A phenylalanine on a helix of the target, a methyltransferase domain-containing protein from the Microgenomates group, offers its ring to a 70-residue minibinder.

Target sequence: MKIAIKDRTALAEYFAELGFKRGAEIGVLAGSFSAILCQVNPALELYCIDSWGMGDVKMHNYHSRMYEKAKQKLSFCNATLIRKRSMDAVGDFRDNSLDFVHIDANHSFGHVTDDITKWSMKVKTGGIVSGHDYNTAPGVKEAVDAYTTSRHLTLHLATELDNGVISWWFVNK

Starting binder: GKNEPASDSFWDNVKKFYKGVMSLKDDGKMSEKSLKYLQSEFKEMAKDMKDDDGDEEDAKDLEKLADALV

In silico complex, binder last:
Amino acid sequence: MKIAIKDRTALAEYFAELGFKRGAEIGVLAGSFSAILCQVNPALELYCIDSWGMGDVKMHNYHSRMYEKAKQKLSFCNATLIRKRSMDAVGDFRDNSLDFVHIDANHSFGHVTDDITKWSMKVKTGGIVSGHDYNTAPGVKEAVDAYTTSRHLTLHLATELDNGVISWWFVNK
Amino acid sequence: GKNEPASDSFWDNVKKFYKGVMSLKDDGKMSEKSLKYLQSEFKEMAKDMKDDDGDEEDAKDLEKLADALV
Repeated sequence: MKIAIKDRTALAEYFAELGFKRGAEIGVLAGSFSAILCQVNPALELYCIDSWGMGDVKMHNYHSRMYEKAKQKLSFCNATLIRKRSMDAVGDFRDNSLDFVHIDANHSFGHVTDDITKWSMKVKTGGIVSGHDYNTAPGVKEAVDAYTTSRHLTLHLATELDNGVISWWFVNK
Repeated sequence: GKNEPASDSFWDNVKKFYKGVMSLKDDGKMSEKSLKYLQSEFKEMAKDMKDDDGDEEDAKDLEKLADALV
């Protein structure tokens, strides 16, 4: 079967086609992609991890608004919002317990290497580790390329831009 | 069985990423701009190792590895 995945929506539909039942999104904001994941896969149990600016007094109103938007958007889904930093949340998950993770939080090389490494441990063999911003964030690109190269994983990229951005994924070993 | 403790290990993880970068470099897949960017990023990681973990030996090794990228 053809597996040309054009964008994030197609990726979410692919997860549903694979029968994925449990996943996490790291970096949620207003919950737009979380909602797509749940809409195309009604059986999905989704964990939505974002700090929503915990400790950022300057942007408090913005972060509170994004958190409230996510709550509203996801109120009818089987989604759990976890208001923590990624590395504070990852320990809440048992190894090999998730079908997928989607990584779209801090784009610095150091943060992406932490996210890929730690969240990959939570994904089952044969599950999917995915993310966004491959072409727009050098920290993402370099971390994803180095990780997949060093572990002999096949990197997949979306075939179309999604608002100027390319998504990436690999099958976890 | 005998597992490496949780010290399988920020440093071990960094070395794996460095090997991935070197493999891409050896295959001719790295621009000079990307290598300089990564050199800077690995040096920031080394600085963090000294500040947070206090392991100066590993930090010095990482600095040498970062210098070798370019």

That ring is the target's Phe109, and the binder's second helix gathers around it. The binder's first helix lies along the target's Thr113, Thr117 and the stretch from Ala143 to Arg151. Each step swaps one binder residue in the best design so far. All structures and binding effects here are computed, and none is measured.

## Glu41 to Tyr

Glu41, on the second helix, rests against the target's Phe109. Engineered into the starting design, Tyr is predicted to loosen binding greatly. No reliable pose emerges, so we can only guess that another ring is too bulky here.

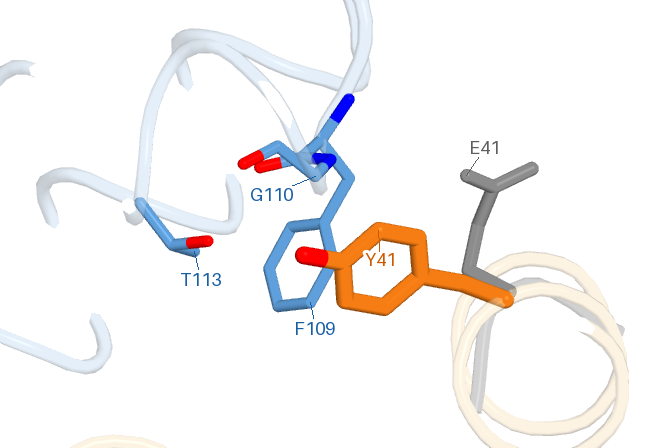
Glu41 to Tyr, overlaid on the earlier pose near target Phe109, Gly110 and Thr113, with the old side chain gray, the new one orange and target residues blue. In every panel, a dashed line is a polar contact in that particular model; some don't hold up in repeat predictions, and the text doesn't count them.

## Phe42 to Tyr

Neighboring Phe42 also touches the target's Phe109. The predicted outcome of Tyr is a large loss. Again the pose is uncertain; perhaps the added hydroxyl finds neither room nor a polar partner.

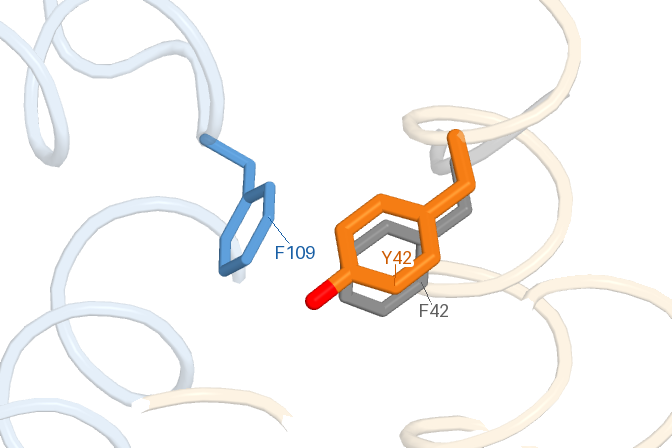
Phe42 to Tyr, overlaid on the earlier pose beside target Phe109.

## Phe17 to Leu

Phe17, on the first helix, sits among the target's Phe109, Thr113, Ala143 and Tyr147. Predicted consequence of Leu: roughly preserved binding. Leu keeps Thr113 and Tyr147 and reaches Ala146, suggesting that a nonpolar side chain suffices without a ring. Phe stays.

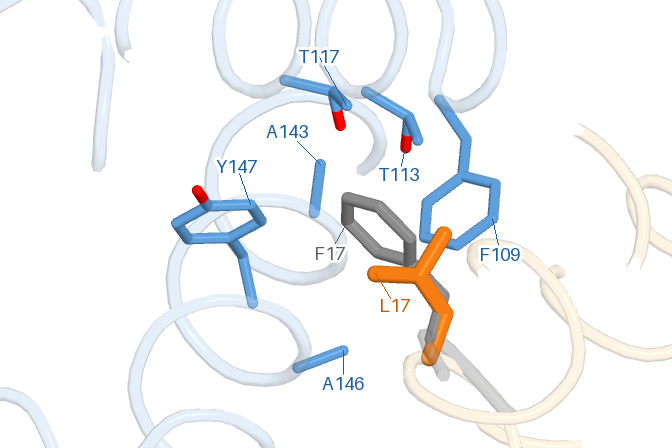
Phe17 to Leu, with target Phe109, Thr113, Ala143, Ala146 and Tyr147.

## Ser23 to Ile

Ser23, on the first helix, only grazes the target's Thr149. Once Ile is in the sequence, affinity is expected to be much higher. Ile settles against Thr149, probably covering its methyl group as the small, polar Ser cannot. We carry Ile23 forward.

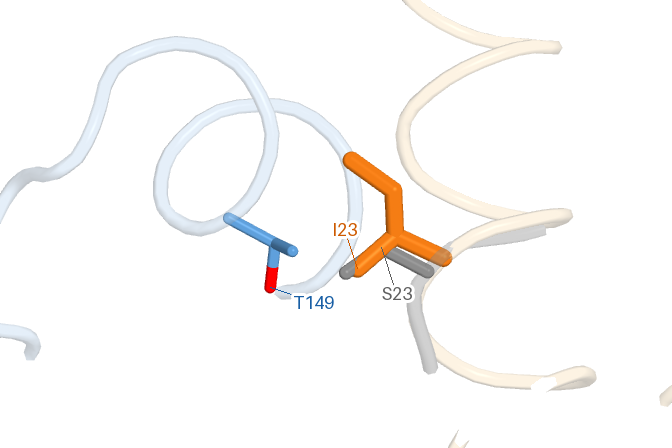
Ser23 to Ile, beside target Thr149.

## Asn13 to Asp

Asn13, on the first helix, touches and hydrogen-bonds to the target's Thr117. Asp yields a binder predicted to grip less firmly than the best design so far. It forms a salt bridge with target Lys118 but loses the hydrogen bond. The ion pair may not repay the cost of stripping water from a charge.

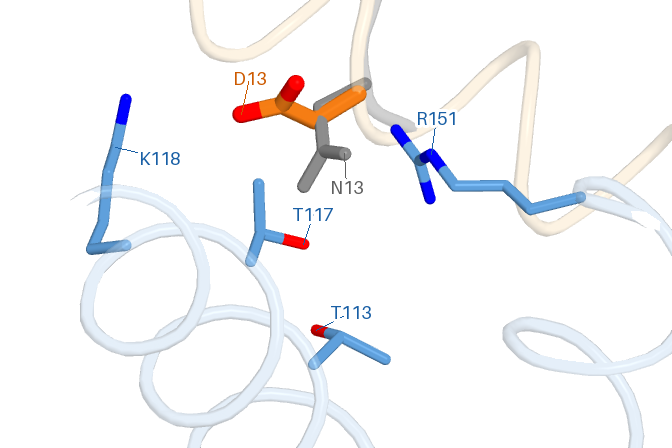
Asn13 to Asp, with target Thr113, Thr117, Lys118 and Arg151.

## Lys16 to Ile

Lys16, on the first helix, holds its positive charge near the target's Arg151. Engineered into the best design so far, Ile tightens predicted binding. The pose shifts: Ile lies against target Tyr147 and Arg151, its backbone hydrogen-bonds to Ser150, and the binder's Phe17 gains target Ile116, Thr117 and Ala146. Relieved repulsion and better packing probably both contribute. We keep Ile16.

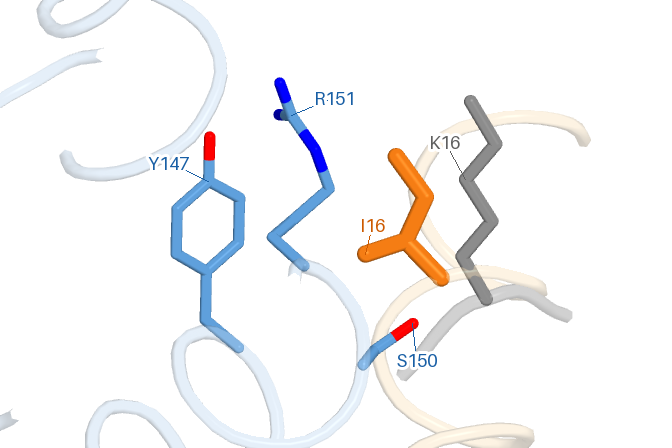
Lys16 to Ile, with target Tyr147, Ser150 and Arg151.

## Ser34 to Glu

Ser34, on the second helix, hydrogen-bonds to the target's Glu142. The computed outcome of Glu is a large loss. It pairs with target Lys141 but also presses against Glu142, where repulsion between acids likely outweighs the salt bridge.

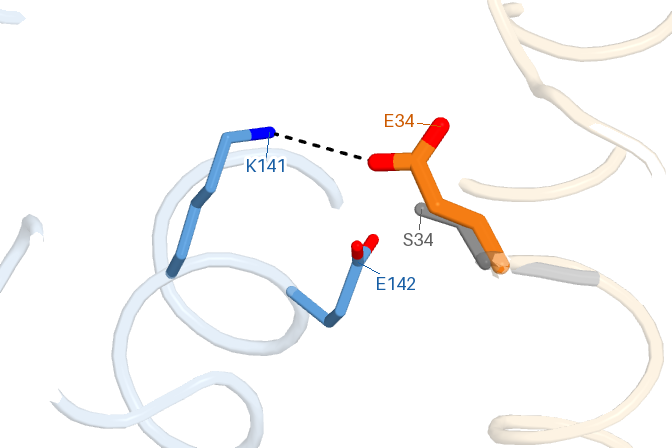
Ser34 to Glu, with target Lys141 and Glu142.

## Glu41 to Lys

We return to Glu41, beside the target's Phe109. Predicted consequence of Lys: greatly weakened binding. Lys leaves the ring and merely brushes target Asp114, while the pose shifts and the first helix exchanges several contacts. Since Tyr also fares badly, Glu may supply a particular combination of shape and charge.

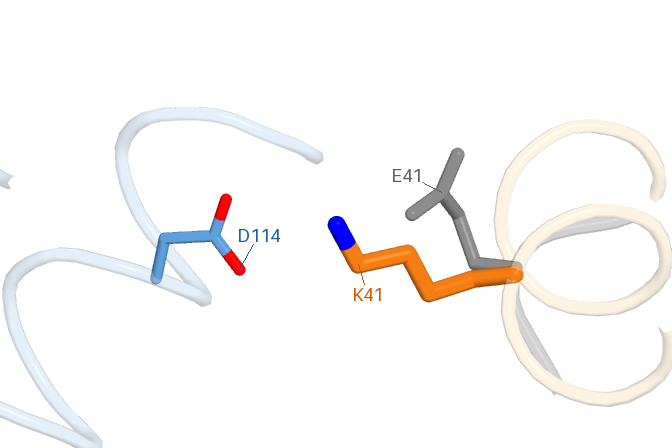
Glu41 to Lys near target Asp114, with the old binder overlaid on the new pose.

## Lys19 to Glu

Lys19, on the first helix, makes glancing contact with the target's Ser150. With Glu in the sequence, predicted affinity is about unchanged. The contact remains marginal, so charge seems to matter little here. Lys stays.

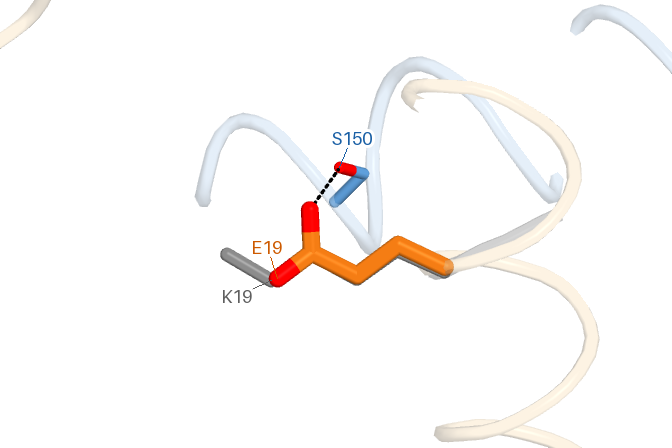
Lys19 to Glu, near target Ser150.

## Met30 to Lys

Met30, in a loop, just reaches the target's Glu142. Lys yields a binder expected to grip about as firmly. It forms salt bridges with target Glu142 and Asp145, which water and repulsion from the target's nearby Lys141 may offset. Met stays.

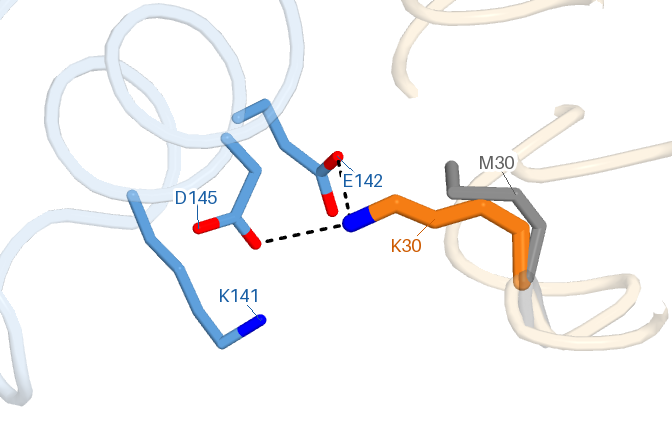
Met30 to Lys, with target Lys141, Glu142 and Asp145.

## Tyr37 to Leu

Tyr37, on the second helix, covers the target's Pro138, Gly139 and Glu142 and hydrogen-bonds to the Gly139 backbone. Introducing Leu loosens modelled binding. Of these partners only Pro138 remains, suggesting that this surface suits a broad ring with a polar tip.

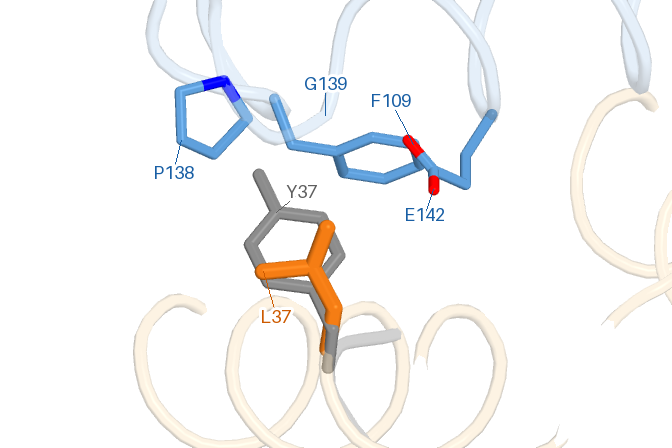
Tyr37 to Leu, with target Phe109, Pro138, Gly139 and Glu142.

## Leu38 to Gly

Leu38, on the second helix, lies against the target's Phe109 and Glu142. The predicted outcome of Gly is a large loss. Only a faint touch on Glu142 survives. Removing the side chain probably leaves a gap, and Gly also tends to destabilize helices.

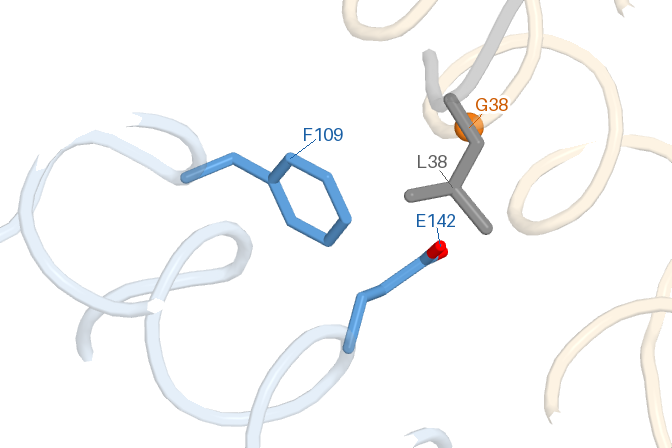
Leu38 to Gly, with target Phe109 and Glu142.

## Leu24 to Tyr

Leu24, on the first helix, meets the target's Asp145 and Thr149. Computed consequence of Tyr: much weaker binding. Tyr keeps both partners, but the binder's Phe17 loses target Ile116. The larger side chain may disturb how the helix sits.

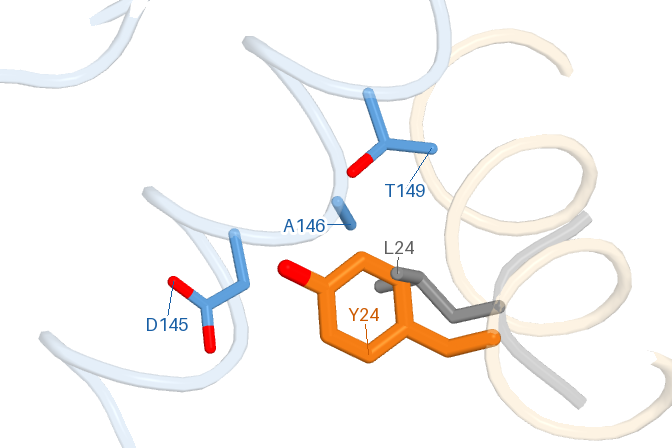
Leu24 to Tyr, with target Asp145, Ala146 and Thr149.

## Leu24 to Phe

Now Phe replaces the same Leu, against the target's Asp145 and Thr149. Once it is in place, affinity is expected to be lower, though less so than with Tyr. Both contacts persist, while the binder's Ser34 loses its hydrogen bond and its Ala6 gains target Met121. Either ring seems to fit worse than Leu, with the hydroxyl perhaps adding a penalty.

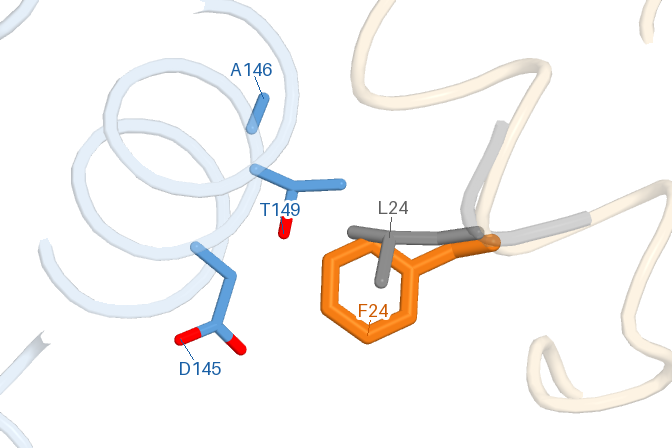
Leu24 to Phe, with target Asp145, Ala146 and Thr149.

## Asp58 to Asn

Asp58, on the third helix, has no lasting contact with the target. Asn yields a binder predicted to grip more firmly. It makes no steady contact either, but the binder's Asn3 now touches target Arg151 and hydrogen-bonds to its backbone, and the binder's Ala6 meets target Met121. The contacts do not explain how a distant swap does this. We carry Asn58 forward.

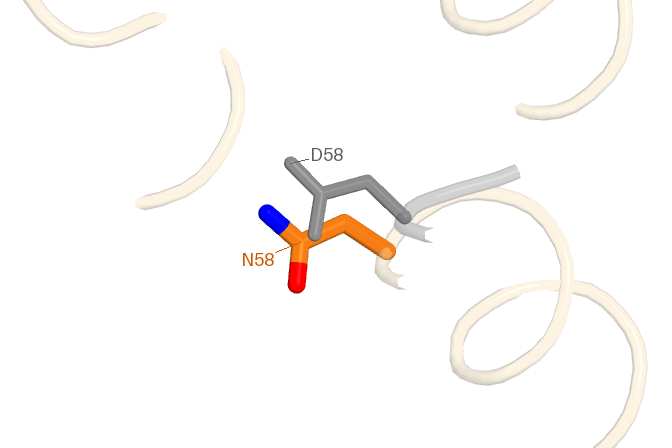
Asp58 to Asn, with no target residue close enough to draw.

## Met30 to Leu

Back in the loop, Met30 skims the target's Glu142. Engineered into the best design so far, Leu roughly preserves predicted binding. It too only skims Glu142, and the binder's Asn3 loses its hydrogen bond. With Lys also neutral, this position appears tolerant. Met stays.

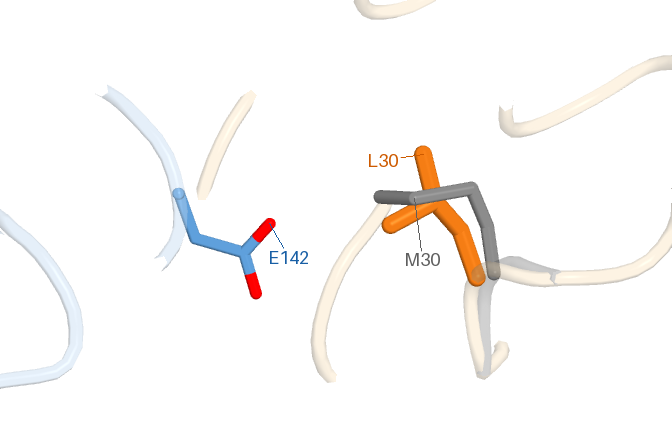
Met30 to Leu, near target Glu142.

## Asp53 to Tyr

Asp53, on the second helix, makes no persistent target contact. The modelled outcome of Tyr is a loss. Tyr also stays clear of the target, yet the binder's Asn3 and Glu4 let go of target Arg151. The effect seems indirect, and its cause is unclear.

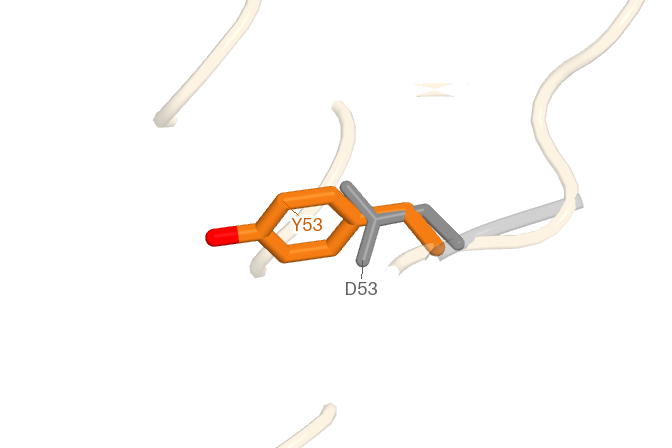
Asp53 to Tyr, with no target residue close enough to draw.

## Ser34 to Thr

Ser34 still hydrogen-bonds to the target's Glu142. Predicted consequence of Thr: essentially preserved binding. Thr leans on Glu142 without that bond, and the binder's Asn3 loses its own. The Ser bond thus looks replaceable, so the trouble with Glu was more likely charge or size. Ser stays.

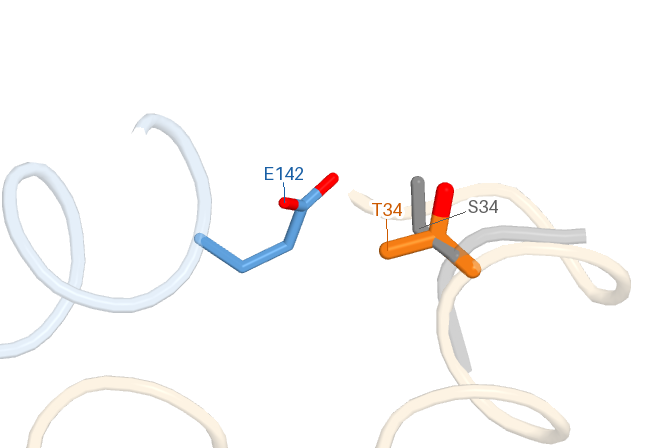
Ser34 to Thr, beside target Glu142.

## What the target wants

The best design overall combines Lys16 to Ile, Ser23 to Ile and Asp58 to Asn. It is predicted to bind far better than the start, through a confidently modelled interface.

Final binder: GKNEPASDSFWDNVKIFYKGVMILKDDGKMSEKSLKYLQSEFKEMAKDMKDDDGDEENAKDLEKLADALV

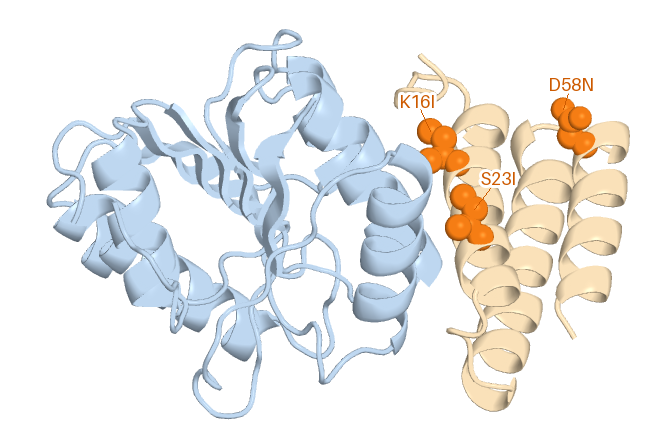
The whole final complex, with the target pale blue, the binder pale orange and the side chains that differ from the start as orange spheres.

Around the target's Phe109, the predictions favor keeping the binder's Tyr37, Leu38, Glu41 and Phe42; Met45 also contributes a contact but is untested. On the first helix they favor nonpolar side chains: Ile16 against target Tyr147 and Arg151, Phe or Leu at 17, and Ile23 and Leu24 against target Thr149. Binder position 13 prefers neutral Asn to Asp, and position 34 suits a small Ser or Thr. Positions 19 and 30 tolerate the swaps tried, while away from the interface Asn58 and Asp53 are favored for unexplained reasons.

The predictions argue against rings at binder position 24, Tyr or Lys at 41, a hydroxyl on Phe42, and trimming Tyr37 or Leu38. They also disfavor like charges facing the target's Glu142 or Arg151, and none of the swaps that adds a salt bridge improves predicted binding.